User: The target is a heavy metal-responsive transcriptional regulator: MNIRHATSHFTIGTLSRETGVPVDTLRFYEREGLLPAARRRSSGYREYDDEAVKRVRFILRAKELGFSLDEIADLLNFSADPEHGVQGVKARASARLAEIERQIAHLDTIRQRLTRLVAACPGSGSPECCPILADIRAEEQGSGTAAAGSSCCGNGAAGRSDADKG

The starting design is an 81-residue minibinder: SPEEQAMAENIIRILRSFGLNDVADRVRAIARQVSEDDFPEEAGALIEEELPLLRRNMKKDDLKLVKFIVEELEERARARQ

Co-folded model of the target and the binder:
């Protein structure tokens, strides 16, 4: 016996408790078109059913896979299409996978760069001689431009603009 | 009212879920210090003031939710005048 489904009626408050999602987040989902607006029935009382619970849980699980809200809206529309929905779902999942693969490659690039910088840093001495800090300073604003190689502190070649390092 | 007290608690819960504990603490302080009628304006202004810093460290969809909360608070503030 499933007592929680005996009436299949939820207020926004009981929907929040059943799903663990804050009321304001549920209203946001309605605004974004992910959760259909509740029907106002008895005395204008806002009412949700078991399908609303399933939809909220679907949204939460898709967020765990990293889908954006726009992508989740697409998945929900495709899930309601018995003829062509699965093709749409696969297309969106494949696009999400490609984005994840791009993110892994990006993080791997950062990992390799930081690995080299950590290996080059002696772990002591003047901050001006720290290759990690030098790289960060050259990369302000997040540009990928490689820093021209200035030598460490004590190199008297200052003022010649980096002719001795290519 | 219970609905208005629940609103403040839900907003605080959302902010904490994004790791925005300092903002959440300040919203709770507002909820304790001002009337339920003044809370939307005061909390909305606080969160809106923080938005430039928040957008630097938040996922796009999470920031959309926080902006939605500010809009809801502003609407409630206007309805009270």
């Amino acid at each position: 016996m499933n007592i929680r489904h005996a009436t299949s009626h939820f207020t926004i408050g009981t929907l929040s408790r059943e799903t663990g999602v804050p009321v304001d987040t549920l209203r946001f989902y309605e605004r974004e078109g992910l959760l259909p607006a509740a029907r106002r029935r008895s005395s204008g009382y806002r009412e949700y059913d078991d399908e609303a619970v399933k939809r909220v849980r679907f949204i939460l699980r898709a967020k765990e896979l990293g889908f954006s809200l726009d992508e989740i809206a697409d998945l929900l529309n495709f899930s309601a299409d018995p003829e062509h929905g699965v093709q749409g779902v696969k297309a969106r999942a494949s696009a999400r996978l490609a984005e994840i693969e791009r993110q892994i490659a990006h993080l791997d690039t950062i990992r390799q760069r930081l690995t080299r910088l950590v290996a080059a840093c002696p772990g002591s001495g003047s901050p001006e001689c720290c290759p990690i800090l030098a790289d960060i300073r050259a990369e302000e604003q997040g540009s990928g431009t490689a820093a021209a190689g200035s030598s460490c502190c004590g190199n008297g070649a200052a003022g010649r603009s980096d002719a001795d390092k290519g | 009212s219970p609905e208005e007290q629940a609103m403040a608690e839900n907003i605080i819960r959302i902010l904490r879920s994004f790791g925005l504990n300092d903002v959440a603490d300040r919203v709770r302080a507002i909820a304790r210090q001002v009337s339920e009628d003044d809370f939307p304006e005061e909390a909305g202004a606080l969160i809106e003031e923080e938005l430039p810093l928040l957008r630097r460290n938040m996922k796009k969809d999470d920031l959309k939710l926080v902006k939605f909360i500010v809009e809801e608070l502003e609407e409630r503030a206007r309805a009270r005048q």

Where do they meet?

Expert: On a mostly helical patch of the target. Binder helix 1 lies against target P22, while helix 4 covers target T25, R27, F28, R31 and E32 and reaches L69. All structures and binding changes here are computational predictions, not experimental observations.

User: What happens with N10L, I14Q and E71Y together in the binder?

Expert: Binder N10 and I14 rest on target P22, and E71 forms a salt bridge with target R31. This variant ranks far lower than the start, with no reliable binding pose. Losing both a charge pair and a hydrophobic contact may be responsible, but the swaps cannot be judged separately.

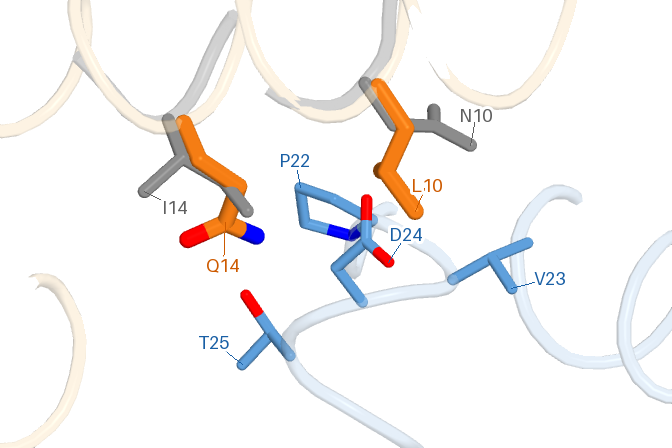
I14Q and N10L, overlaid on the earlier pose near target P22, V23, D24 and T25, with old side chains gray, new ones orange and target residues blue. The close-ups each come from a single predicted structure, whose polar contacts are dashed; some don't hold up in repeat predictions, and the text doesn't count them.

User: What about D61N?

Expert: Binder D61 touches target L69 and hydrogen-bonds to its backbone. The swap is expected to hurt badly, and the binder can no longer be placed with confidence. Asparagine is nearly the same size, so aspartate's charge probably matters, perhaps by making it a better hydrogen-bond acceptor.

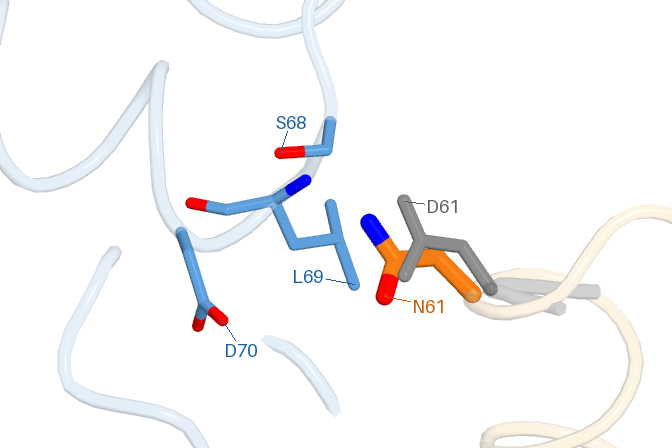
D61N, overlaid on the earlier pose beside target S68, L69 and D70.

User: And N10F, I14M and E72P?

Expert: Binder N10 and I14 contact target P22, while E72 only grazes target R27. The modelled interaction gets much weaker, leaving the pose uncertain. Proline could disrupt helix 4, or the new helix 1 side chains could fit poorly.

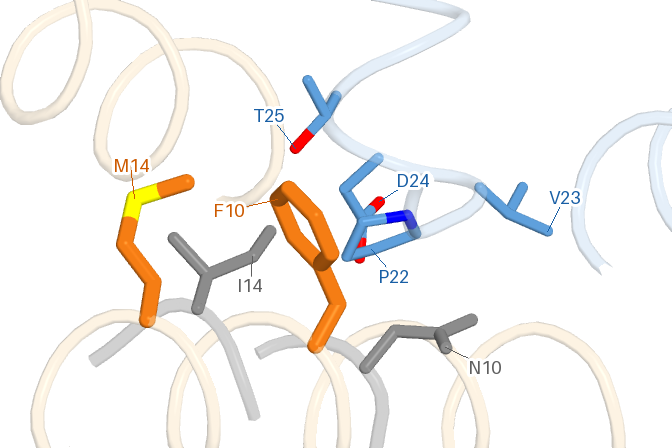
N10F and I14M, overlaid on the earlier pose near target P22, V23, D24 and T25.

User: How does N10V fare?

Expert: Binder N10 sits against target P22, and with valine there the variant ranks lower. V10 still touches that proline, but binder R13 and I14 leave it, and M7 meets target D24. Helix 1 seems to shift, possibly because a branched, nonpolar side chain suits this spot less well.

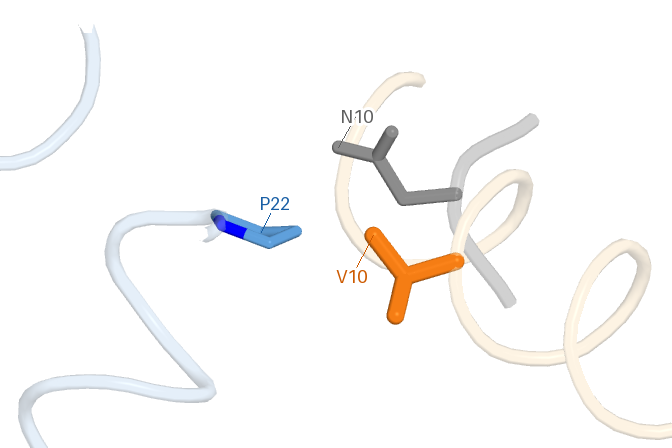
N10V beside target P22, with the old binder overlaid on the new pose.

User: What does L53R do?

Expert: Binder L53, in helix 3, has no consistent contact with the target. The swap is expected to help, and it is carried forward in the best design so far. R53 makes no lasting contact either, so its contacts do not explain the gain.

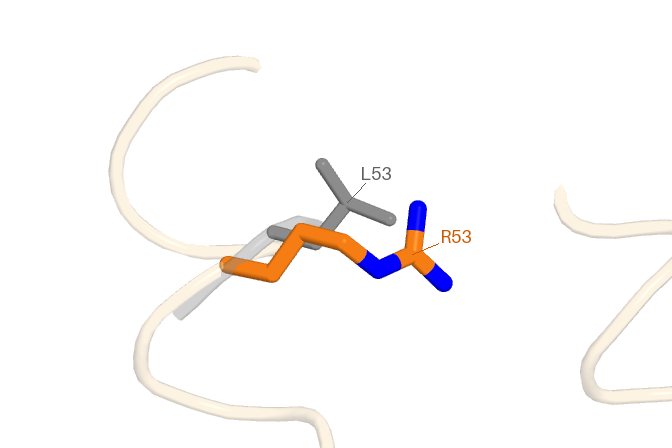
L53R, with no target residue near enough to show.

User: On that background, what about F68Y?

Expert: Binder F68, in helix 4, lies against target R27, F28 and R31. The modelled interaction gets weaker. Tyrosine touches the same residues, so the contacts give no clear reason why its added hydroxyl costs anything here.

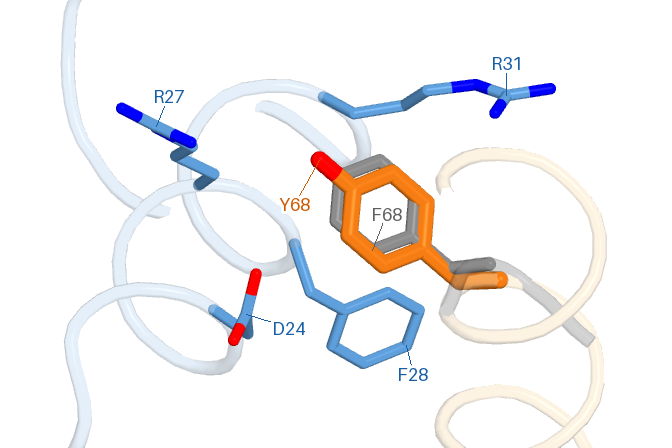
F68Y among target D24, R27, F28 and R31.

User: And D61S?

Expert: This replaces the aspartate bonded to the backbone of target L69. The variant ranks far lower and has no dependable pose. Serine is shorter and, like asparagine, neutral, which again suggests that polarity alone cannot replace the carboxylate.

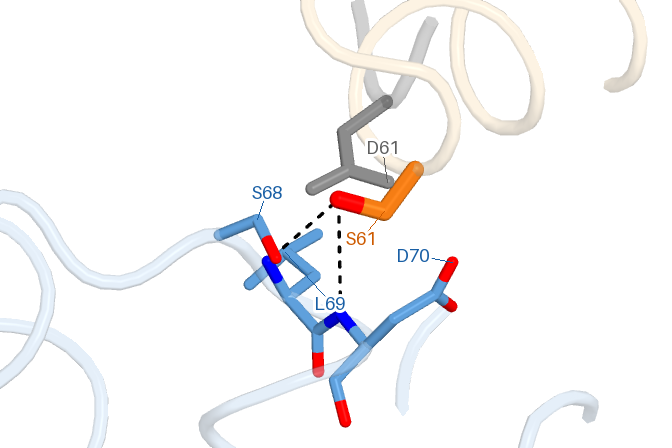
D61S beside target S68, L69 and D70.

User: How about N10M, I11Y and E72D?

Expert: In the best design so far, binder N10 brushes target P22, V23 and D24, and binder I11 also skims D24. Binder E72 forms a salt bridge with target R27, near the like charge of D24. Together, the swaps are expected to hurt greatly, and no convincing pose emerges. Extra bulk on helix 1 or the shorter acid's reduced reach could contribute.

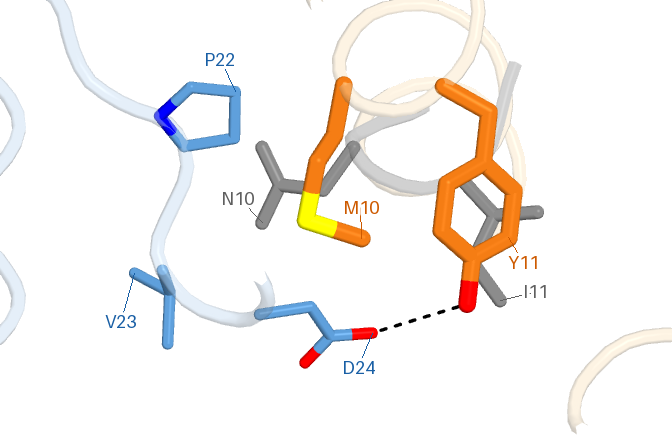
N10M and I11Y near target P22, V23 and D24.

User: What comes of K64H, L65N and E72A?

Expert: Binder K64 touches target F28 and pairs with E32, binder L65 covers target T25 and F28, and binder E72 pairs with target R27. The modelled interaction gets far weaker, with no trustworthy placement. Removing salt bridges along with hydrophobic cover for the target's aromatic ring is a plausible cause.

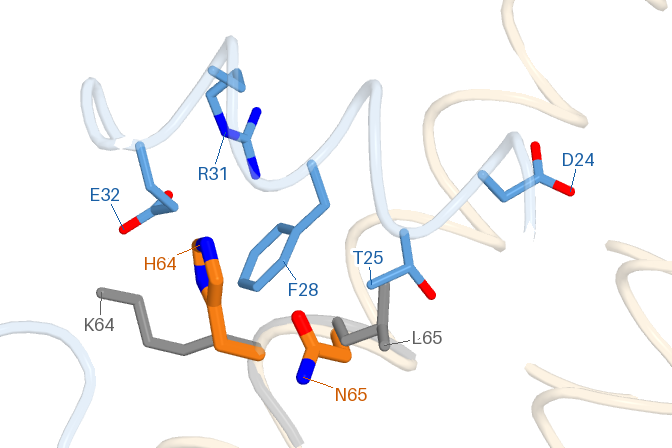
L65N and K64H, overlaid on the earlier pose near target T25, F28, R31 and E32.

User: What about E71Q?

Expert: Binder E71, in helix 4, pairs with the positive charge of target R31. The variant ranks lower. Glutamine still hydrogen-bonds to that arginine, but a neutral amide apparently cannot match the salt bridge.

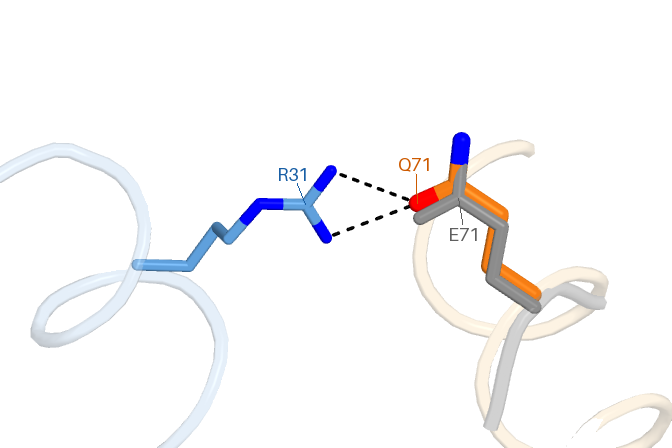
E71Q beside target R31.

User: And I14V, L65Y and F68E?

Expert: Binder I14 meets target P22, L65 meets target T25 and F28, and F68 meets target R27, F28 and R31. This set is expected to hurt severely, and the pose is unresolved. Glutamate may be a poor substitute for a ring even near arginines, and tyrosine may crowd position 65, though neither effect is isolated.

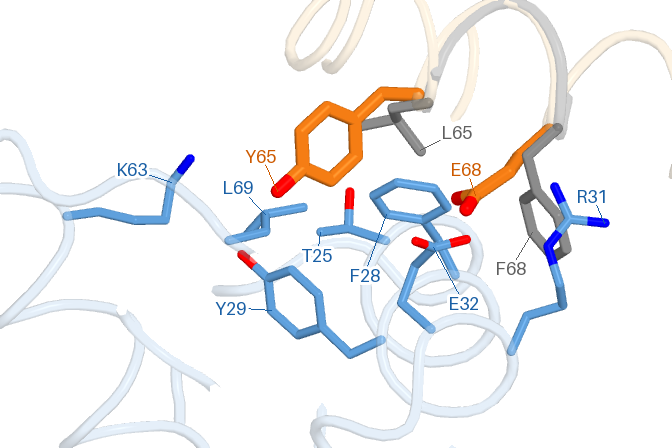
F68E and L65Y, overlaid on the earlier pose near target residues including T25, F28, Y29 and R31.

User: What does E72P do alone?

Expert: Binder E72 bridges to target R27 and lies close to target D24. The variant ranks much lower, without a credible pose. Proline removes the charge and lacks the backbone hydrogen-bond donor that a helix uses, so it probably also distorts helix 4.

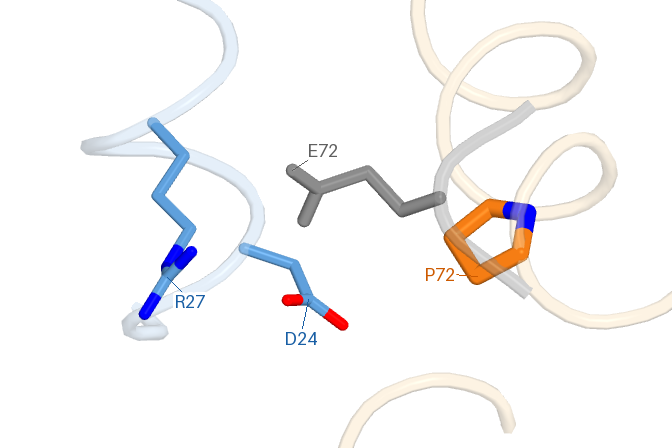
E72P near target D24 and R27.

User: How about A6D, F18Y and F68Y?

Expert: Binder A6 and F18, both in helix 1, make no persistent target contact, while F68 rests on target R27, F28 and R31. The modelled interaction gets stronger, so all three swaps join L53R in the best design so far.

Binder D6 and Y18 still lack stable contacts, and Y68 keeps the same partners. Elsewhere, binder E3 gains a salt bridge with target R27, M7 settles against target D24, and N10 hydrogen-bonds to that aspartate. Binder R13 and I14 lose their packing against target P22. Helix 1 may be repositioning to make better polar contacts, but this variant cannot show which swap is responsible.

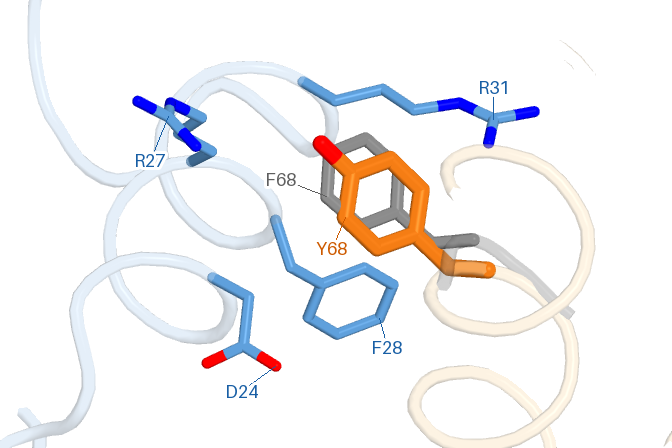
F68Y with target D24, R27, F28 and R31.

User: From there, what about K64I, L65T and Y68F?

Expert: Binder K64, L65 and Y68 all touch target F28. K64 also pairs with target E32, L65 reaches target T25, and Y68 meets target R27 and R31. The variant ranks far lower, and its placement is unreliable. Possible causes include the lost salt bridge, reduced packing and two beta-branched residues, which tend to suit helices less well.

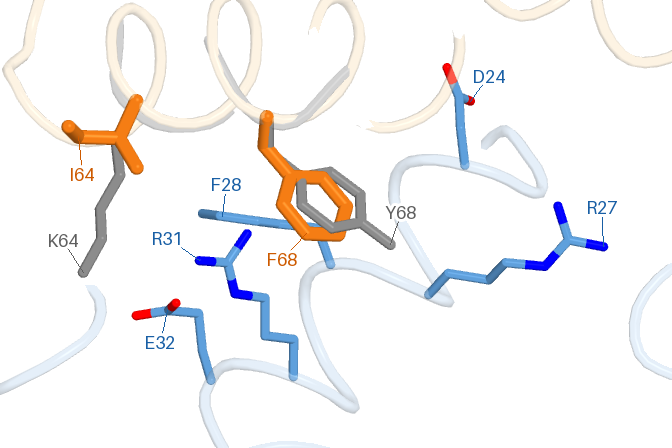
Y68F and K64I, overlaid on the earlier pose near target R27, F28, R31 and E32.

User: What happens with D61W?

Expert: Binder D61 still touches target L69 and bonds to its backbone. The swap is expected to hurt. Tryptophan loses the hydrogen bond but lies against target K63, S68, L69 and I72. That packing may partly compensate, which would explain a milder penalty than asparagine or serine incurs in earlier designs.

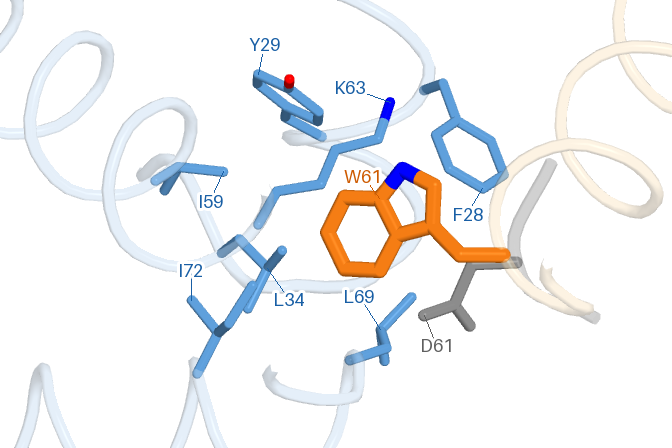
D61W among target residues including F28, K63, L69 and I72.

User: And Y68F by itself?

Expert: Binder Y68 sits against target R27, F28 and R31. The variant ranks about the same, so tyrosine stays. Phenylalanine keeps those contacts, suggesting that the hydroxyl adds little and that the earlier gain comes from A6D, F18Y or both.

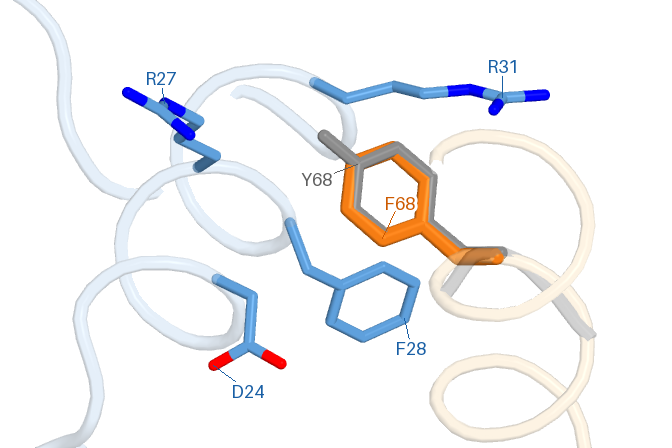
Y68F beside target D24, R27, F28 and R31.

User: Which design is best overall?

Expert: The one carrying A6D, F18Y, L53R and F68Y. It ranks far higher than the start, and its interface is predicted with confidence.

Its sequence is: SPEEQDMAENIIRILRSYGLNDVADRVRAIARQVSEDDFPEEAGALIEEELPRLRRNMKKDDLKLVKYIVEELEERARARQ

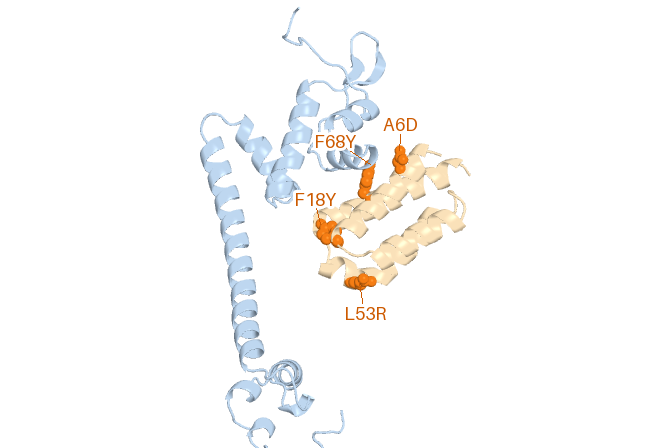
The whole final complex, with the target pale blue, the binder pale orange and side chains that differ from the start as orange spheres.

User: What does this target want from a binder?

Expert: The predictions favor a helix 4 that surrounds target F28 with packing and matches the nearby charges. Single swaps support aspartate at binder position 61 for the backbone of target L69, and glutamate at 71 for target R31. An aromatic ring suits binder position 68, where phenylalanine does about as well as tyrosine or better. Lysine at 64, paired with target E32, and leucine at 65 also look worth keeping, although they change only in combinations.

On helix 1, the favored design puts acidic E3 by target R27, M7 against target D24, and polar N10 within hydrogen-bonding reach of target D24 and T25. Positions outside the interface deserve attention too, since the predicted gains appear to come from them.

The predictions argue against neutralizing binder D61 or E71, putting proline in helix 4, making position 10 hydrophobic, or replacing several residues around target F28 at once.